User: The target is an HTH domain-containing protein from Erysipelotrichaceae: MSRHVFTDEQIKELNNNPYVISVTPKYVNYSEEFKKLFLKDYNDGMPPIDIFKKYGFDPDLLGEQRRHNFVKRIKRQSQRLDGFKDMRKVNSGRP

The starting antibody Fv, with heavy (HC) and light (LC) chains each numbered sequentially, is: VH: QVQLQQSGPELVKPGASVKISCKASGYTFTSYFMSWVKQRPGEGPEWIGRIKARTGIISSTGKFKDKATLTADKSSNTAYIHLSSLTSEDSAVYFCARGETAFALAYWGQGTTLTVSS VL: DIQMTQSPASLSASVGEAVTITCRLSENVSDNLAWYQQKQGKSPQLLVYRSSNLAEGVPSRFSGSGSGTQFSLKINSLQPEDFGTYYCQHVSFESSTFGGGTKLEIK

This is the structural model for those sequences.
């Protein structure tokens, strides 16, 4: 079952994936390469759960809420880079 | 101490099938992918595929999709490779190996020699 | 499919010398490359993962470098136990490919 906080064993498992830069108990820091690959597949119509599986992630370990939050975050980041908007207001410190 | 203990050597006739086992200990079996690698005498290793016991997620090369079936038994911490319709081209040493950071293969079984001979 | 060219195919060097083995790929793989050593009759052993990270227990005379399409494994101050065959490996979740190998003989 997905949890609010990753266990040490879950952190080790996530760190096995080459698309992971680092893991804290609360979030996964994904590589820029993964974010680009994810966004491409997402825009091609692939469901987020299948994209995570495609790149070796266990979607149940991540949990539905983390998967949803990731999609929202990369879409927002993509639009800001394309639009050259001021990034200071969106940096709330939230992962 | 991660340990991967493979089943013993096999001598089989062409057309038969074989199942090679890899029993894991010293780590949480369900949390990692197990890979299988083929190596013919005098040749380099050839990656067959990987399986994760918790999820059943498998990836494998197209070359082996009709030749090899990967399974895992969570209750015995054992991964299996089933090889079918054997020919002399299937004679090789078969290794199981556990992935680690970046899917690099950090822990290896001792290898299982398969000889397909008429 | 990604083509991998590992060179040289064989190499002979004296104890104490330094050697470099290279691996070239037909596509950019970022840092998703590993290096292995295999002694005759034994399983391969991981030396380097993610291009430049030494695996646990590997002596510091080994080093990996490179990214994209060209990678190198360097062995400083060769020891008698370093003879064997070395392989690079491109790793992705969907597939994996080993190089053709470099046989290293110590003279």
């Amino acid at each position: 079952m997905s949890r609010h906080v990753f266990t040490d064993e879950q952190i080790k498992e996530l760190n096995n994936n080459p698309y992971v830069i680092s893991v804290t108990p609360k979030y996964v820091n994904y590589s820029e390469e993964f974010k680009k690959l994810f966004l491409k597949d997402y825009n091609d119509g692939m469901p987020p759960i299948d994209i995570f599986k495609k790149y070796g992630f266990d979607p149940d370990l991540l949990g539905e809420q983390r998967r949803h939050n990731f999609v929202k975050r990369i879409k927002r980041q993509s639009q800001r880079l394309d639009g050259f908007k001021d990034m200071r207001k969106v940096n709330s410190g939230r992962p | 101490q991660v340990q991967l203990q493979q089943s013993g050597p096999e001598l089989v006739k062409p057309g038969a099938s074989v199942k090679i086992s890899c029993k894991a200990s010293g780590y949480t079996f369900t949390s990692y992918f197990m890979s299988w690698v083929k190596q013919r005498p005098g040749e380099g290793p050839e990656w067959i595929g990987r399986i994760k016991a918790r999820t059943g997620i498998i990836s494998s090369t197209g070359k082996f999709k009709d030749k090899a079936t990967l399974t895992a038994d969570k209750s015995s911490n054992t991964a299996y490779i089933h090889l079918s319709s054997l020919t002399s081209e299937d004679s090789a040493v078969y290794f199981c190996a556990r992935g680690e950071t970046a899917f690099a293969l950090a822990y290896w079984g001792q290898g299982t020699t398969l000889t397909v001979s008429s | 499919d990604i083509q991998m060219t590992q060179s040289p195919a064989s190499l002979s060097a004296s104890v104490g010398e330094a050697v470099t083995i290279t691996c070239r790929l037909s596509e950019n793989v970022s840092d998703n490359l590993a290096w292995y050593q295999q002694k005759q009759g034994k399983s391969p052993q991981l030396l380097v993962y993610r291009s430049s990270n030494l695996a646990e227990g590997v002596p510091s005379r080994f080093s990996g470098s490179g990214s994209g399409t060209q990678f190198s494994l360097k062995i400083n101050s060769l020891q008698p136990e370093d003879f064997g065959t070395y392989y690079c490996q491109h790793v992705s979740f969907e597939s994996s490919t080993f190089g053709g190998g470099t046989k290293l003989e110590i003279k």

Reply: All structures and outcomes here are computed predictions, none confirmed by experiment.

User: Changing HC tyrosine 32 to alanine and HC phenylalanine 103 to leucine would impair recognition. True?

Reply: True, predicted recognition is impaired. HC Tyr32 rests against target Asn16, while HC Phe103 hydrogen bonds to that residue backbone to backbone and covers target Asn17 and Pro18. The variant has no reliable pose. Losing aromatic surface against this loop may be responsible, but the mutations cannot be judged separately.

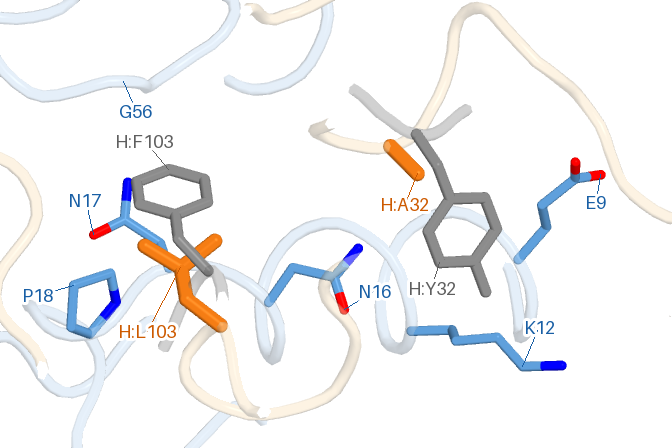
HC tyrosine 32 to alanine and phenylalanine 103 to leucine, old side chains gray and new orange, with target residues including Asn16 and Pro18 in blue. Only one of the repeated predictions is pictured each time, with dashes for its possible hydrogen bonds; a bond that most other predictions lack is treated as absent in the text.

User: Does HC glutamate 100 to asparagine sacrifice binding strength?

Reply: Yes, predicted strength drops. HC Glu100 only grazes target Asn16, and the variant cannot be placed with confidence. The negative charge may matter, though so faint a contact does not explain the loss.

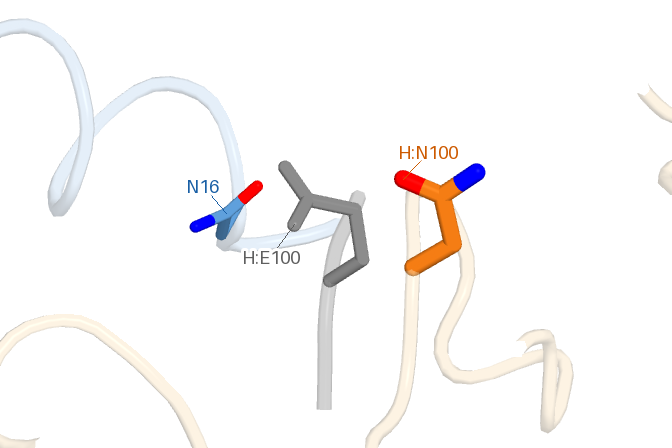
HC glutamate 100 to asparagine, beside target Asn16.

User: Does HC serine 31 to tyrosine reduce the binder's hold?

Reply: Yes, the modelled hold is reduced. HC Ser31 brushes target Glu13, and with tyrosine the pose becomes uncertain. A bulky ring may fit poorly beside this target helix.

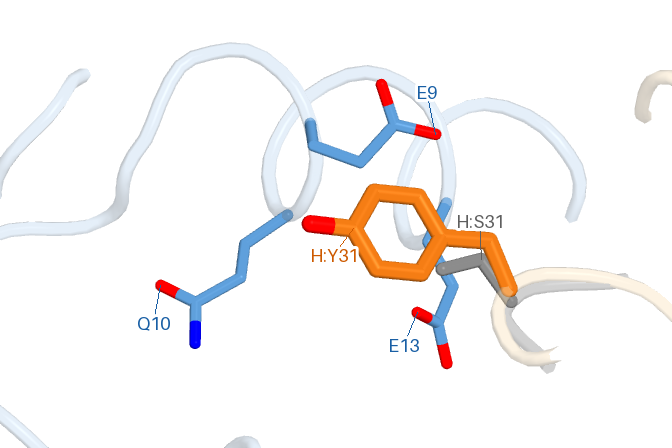
HC serine 31 to tyrosine, overlaid on the earlier pose near target Glu9, Gln10 and Glu13.

User: Would a variant with HC threonine 101 to tyrosine and HC alanine 102 to leucine beat the starting design?

Reply: Probably not; it is predicted to fall short. HC Thr101 lightly meets target Asn15 and Asn16, and HC Ala102 shares a backbone hydrogen bond with the latter. No dependable pose emerges afterward, perhaps because larger side chains keep the backbones apart.

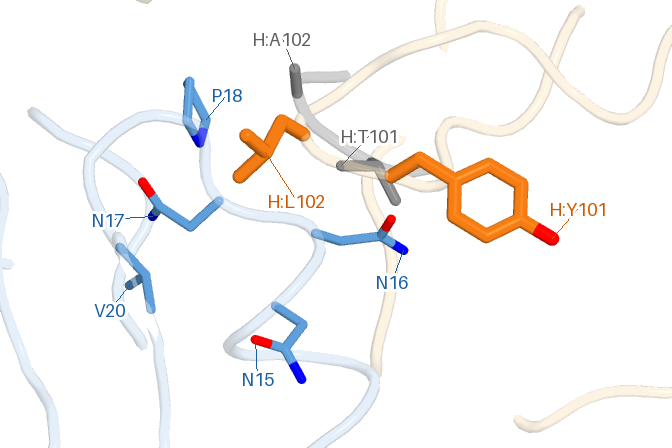
HC threonine 101 to tyrosine and alanine 102 to leucine, near target Asn15 through Pro18.

User: Say whether HC tyrosine 32 to arginine with LC phenylalanine 93 to tryptophan raises binding.

Reply: It doesn't; predicted binding falls. Originally HC Tyr32 lies against target Asn16, and LC Phe93 against target Tyr55 and Gly56. The new contacts are unresolved, so either the added charge or the larger ring could be at fault.

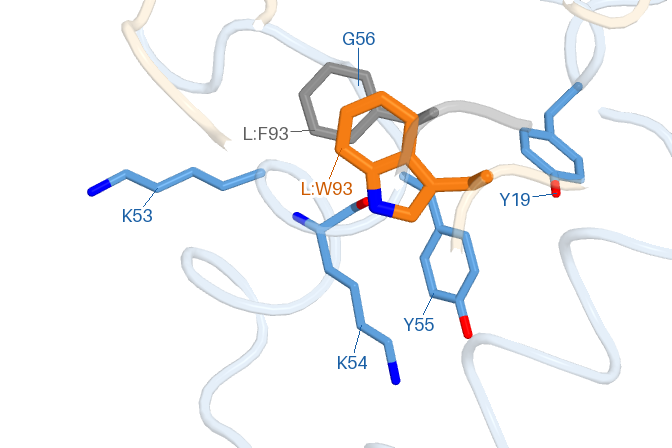
LC phenylalanine 93 to tryptophan, near target Tyr19, Tyr55 and Gly56.

User: Predict the effect of HC isoleucine 57 to glutamine on complex formation.

Reply: Complex formation is predicted to be disfavoured. HC Ile57 leans on target Lys53, whereas the variant finds no convincing pose. Lysine has a long hydrocarbon stem, which plausibly suits isoleucine better than polar glutamine.

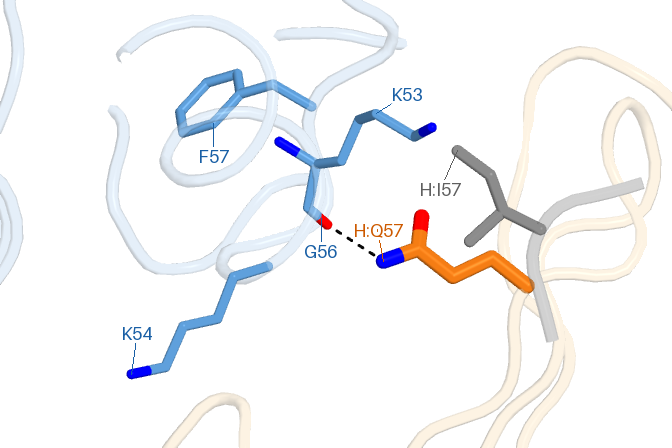
HC isoleucine 57 to glutamine, near target Lys53 and Lys54.

User: Changing LC arginine 50 to phenylalanine and LC glutamate 94 to tyrosine would impair recognition. True?

Reply: True, recognition is expected to suffer. LC Arg50 has no consistent target contact, and LC Glu94 just reaches target Lys54. Swapping both charges for aromatic rings leaves the pose uncertain, for reasons these sparse contacts do not reveal.

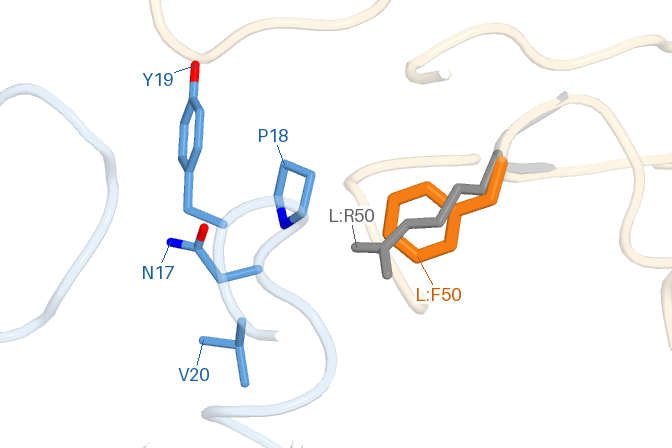
LC arginine 50 to phenylalanine, overlaid on the earlier pose near target Asn17 through Val20.

User: Does HC threonine 101 to valine sacrifice binding strength?

Reply: No, predicted strength improves, and this variant becomes the current lead. Threonine skims target Asn15 and Asn16, while valine skims only Asn16. Replacing a hydroxyl with a methyl keeps the branched shape, but the contacts offer no clear reason for the gain.

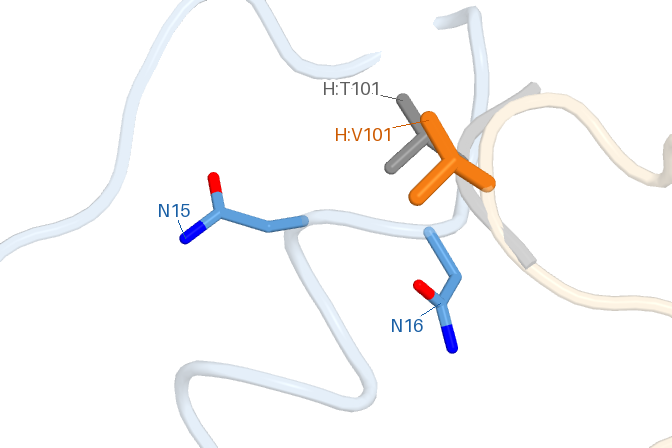
HC threonine 101 to valine, beside target Asn15 and Asn16.

User: Does LC serine 30 to histidine loosen the hold on the target?

Reply: No, the computed hold is about the same. Histidine reaches target Glu33, where serine has no lasting contact. That extra contact brings no evident benefit, and the current lead keeps serine.

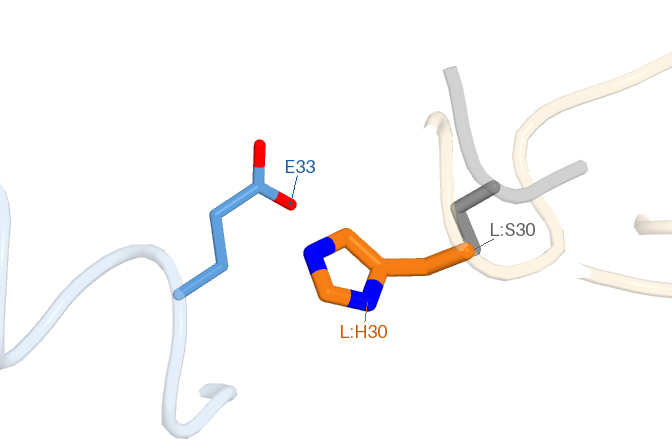
LC serine 30 to histidine, beside target Glu33.

User: If built, would the HC valine 101 to asparagine variant beat the current lead?

Reply: Probably not; they are predicted to be about even. A faint contact with target Asn16 becomes a hydrogen bond involving the backbone, and HC Ala102 now meets target Pro18. The cost of stripping water from a polar amide may offset these gains. Valine stays.

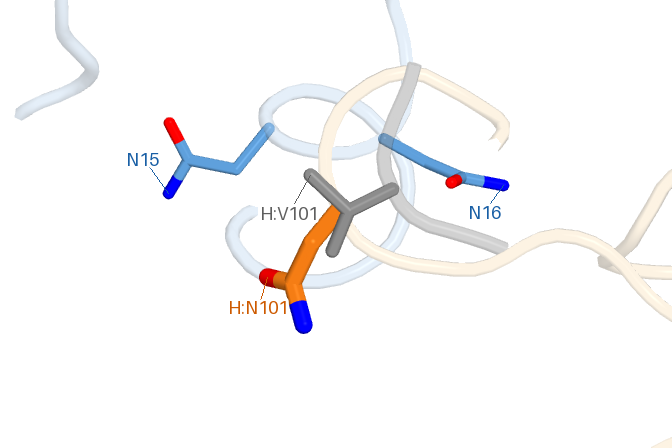
HC valine 101 to asparagine, beside target Asn15 and Asn16.

User: Say whether LC asparagine 32 to histidine with LC serine 92 to isoleucine raises binding.

Reply: It does in the prediction, and both join the current lead. LC Asn32 hardly reaches target Pro18, but histidine sits against target Pro18 and Glu33 and hydrogen bonds to the glutamate. LC Ile92 brushes target Tyr19, where serine has no steady contact. Histidine, offering both a ring and a hydrogen bond donor, looks the likelier contributor, though no variant isolates it.

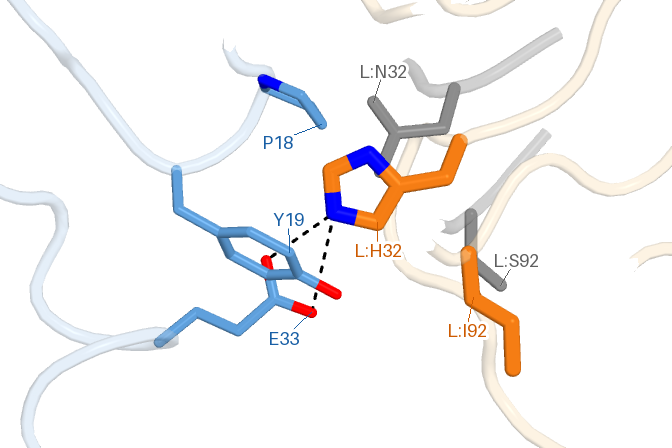
LC asparagine 32 to histidine and serine 92 to isoleucine, with target Pro18, Tyr19 and Glu33.

User: Predict how LC phenylalanine 93 to valine affects complex formation.

Reply: Complex formation is predicted to be favoured, so valine is carried forward. Phenylalanine lies along target Lys54, Tyr55 and Gly56, while valine nestles against target Pro18, Tyr19 and Tyr55. A compact hydrophobic side chain seems to fit better where these stretches of the target meet.

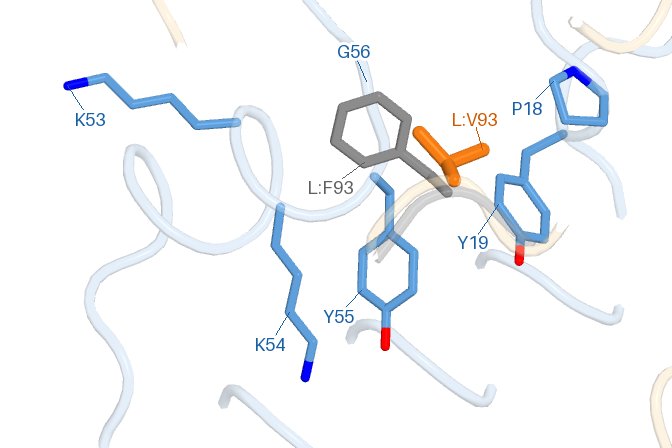
LC phenylalanine 93 to valine, with target Pro18, Tyr19 and Lys53 through Gly56.

User: Changing HC alanine 102 to leucine and LC valine 93 to asparagine would impair recognition. True?

Reply: True, predicted recognition is severely impaired. In the current lead, HC Ala102 bonds to the backbone of target Asn16, and LC Val93 contacts target Pro18, Tyr19 and Tyr55. The variant has no trustworthy pose. Leucine may crowd the backbone pairing, and asparagine may suit the hydrophobic patch poorly, but their shares are unknown.

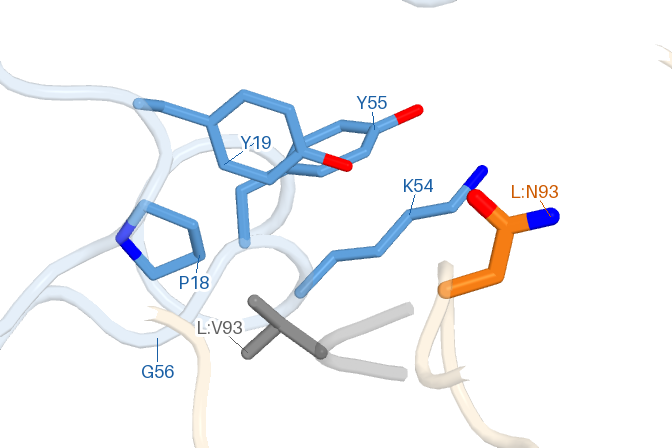
LC valine 93 to asparagine, overlaid on the earlier pose near target Pro18, Tyr19 and Tyr55.

User: Does HC phenylalanine 103 to tryptophan with LC glutamate 94 to asparagine sacrifice binding strength?

Reply: No, predicted strength is preserved, though neither mutation is kept. Phenylalanine covers target Asn16 through Pro18; tryptophan makes a backbone hydrogen bond with target Asn16 and extends to Tyr19 and Gly56. Meanwhile LC Asn94 meets target Lys54 more faintly than glutamate does, and LC Val93 loses target Pro18. Gains and losses may cancel.

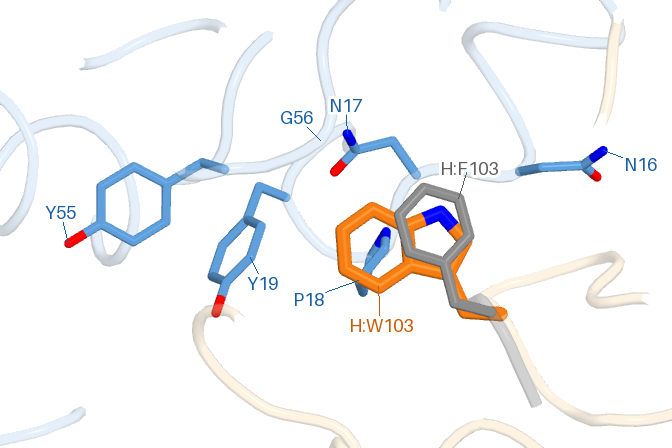
HC phenylalanine 103 to tryptophan, with target Asn16 through Tyr19, Tyr55 and Gly56.

User: Does HC phenylalanine 33 to tryptophan with HC glutamate 100 to aspartate reduce the hold?

Reply: No, the modelled hold becomes firmer, and both enter the current lead. Either ring at HC 33 rests on target Gly56, and either acid at HC 100 grazes target Asn16. Elsewhere, LC Glu94 gains a hydrogen bond to target Tyr19. The broader ring or shorter acid may subtly reseat the antibody, but neither can be credited alone.

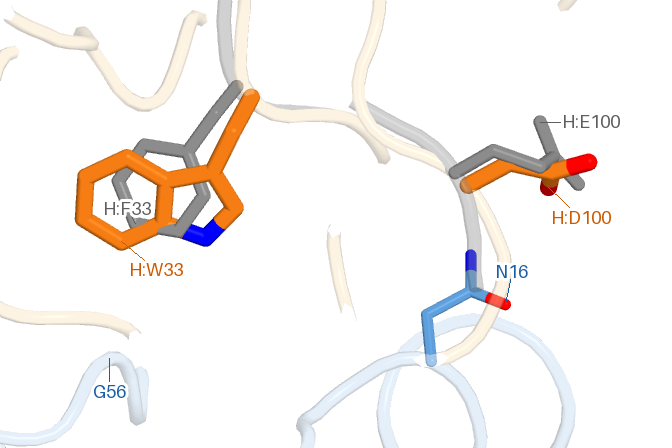
HC phenylalanine 33 to tryptophan and glutamate 100 to aspartate, with target Asn16 and Gly56.

User: Would a variant with HC serine 31 to asparagine and LC arginine 50 to leucine beat the current lead?

Reply: Probably not; it is predicted to fall far short. HC Ser31 now hydrogen bonds to target Glu9, and LC Arg50 skirts target Asn17, Pro18 and Val20. The variant cannot be reliably positioned. Disturbing the serine's bond or removing the arginine's charge could each contribute.

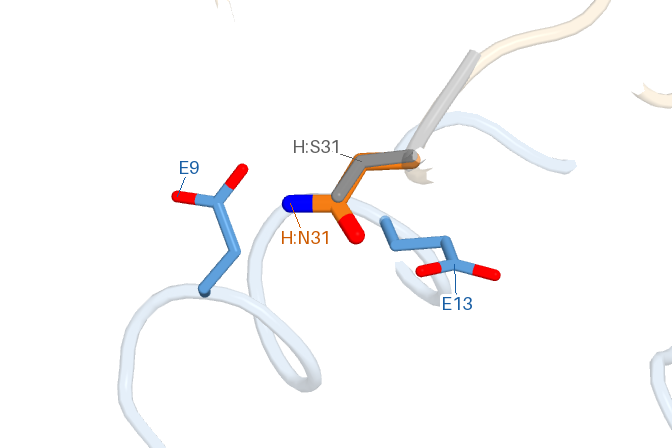
HC serine 31 to asparagine, overlaid on the earlier pose near target Glu9 and Glu13.

User: Which design comes out best overall?

Reply: The one carrying HC Trp33, Asp100 and Val101 with LC His32, Ile92 and Val93. Its predicted binding is far better than the starting design's, and its interface is confidently modelled.

Its sequence is: VH: QVQLQQSGPELVKPGASVKISCKASGYTFTSYWMSWVKQRPGEGPEWIGRIKARTGIISSTGKFKDKATLTADKSSNTAYIHLSSLTSEDSAVYFCARGDVAFALAYWGQGTTLTVSS VL: DIQMTQSPASLSASVGEAVTITCRLSENVSDHLAWYQQKQGKSPQLLVYRSSNLAEGVPSRFSGSGSGTQFSLKINSLQPEDFGTYYCQHVIVESSTFGGGTKLEIK

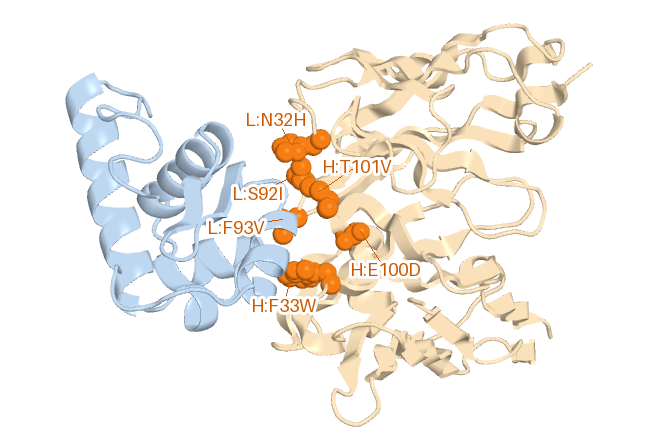
The final complex, target pale blue and binder pale orange, with side chains that differ from the start as orange spheres.

User: What does this target want from a binder?

Reply: The predictions favour backbone hydrogen bonding between HC residues 101 to 103 and target Asn16, with valine or asparagine at HC 101, small alanine at HC 102, and an aromatic ring at HC 103 over target Asn17 and Pro18. The target's acidic residues take charged or polar partners: HC Lys52 and Arg54 form salt bridges with target Glu13, HC Arg54 also pairs with target Asp58, and HC Ser31 and LC His32 hydrogen bond to target Glu9 and Glu33, respectively.

They also favour hydrophobic side chains sized to their sites: compact LC Val93 among target Pro18, Tyr19 and Tyr55, HC Ile57 against target Lys53, and HC Trp33 over target Gly56, the last introduced together with HC Asp100.

They argue against tyrosine at HC 31, glutamine at HC 57 and neutral asparagine at HC 100. Enlarging HC Ala102 or replacing HC Tyr32 or LC Arg50 also looks risky, although that evidence comes only from paired mutations.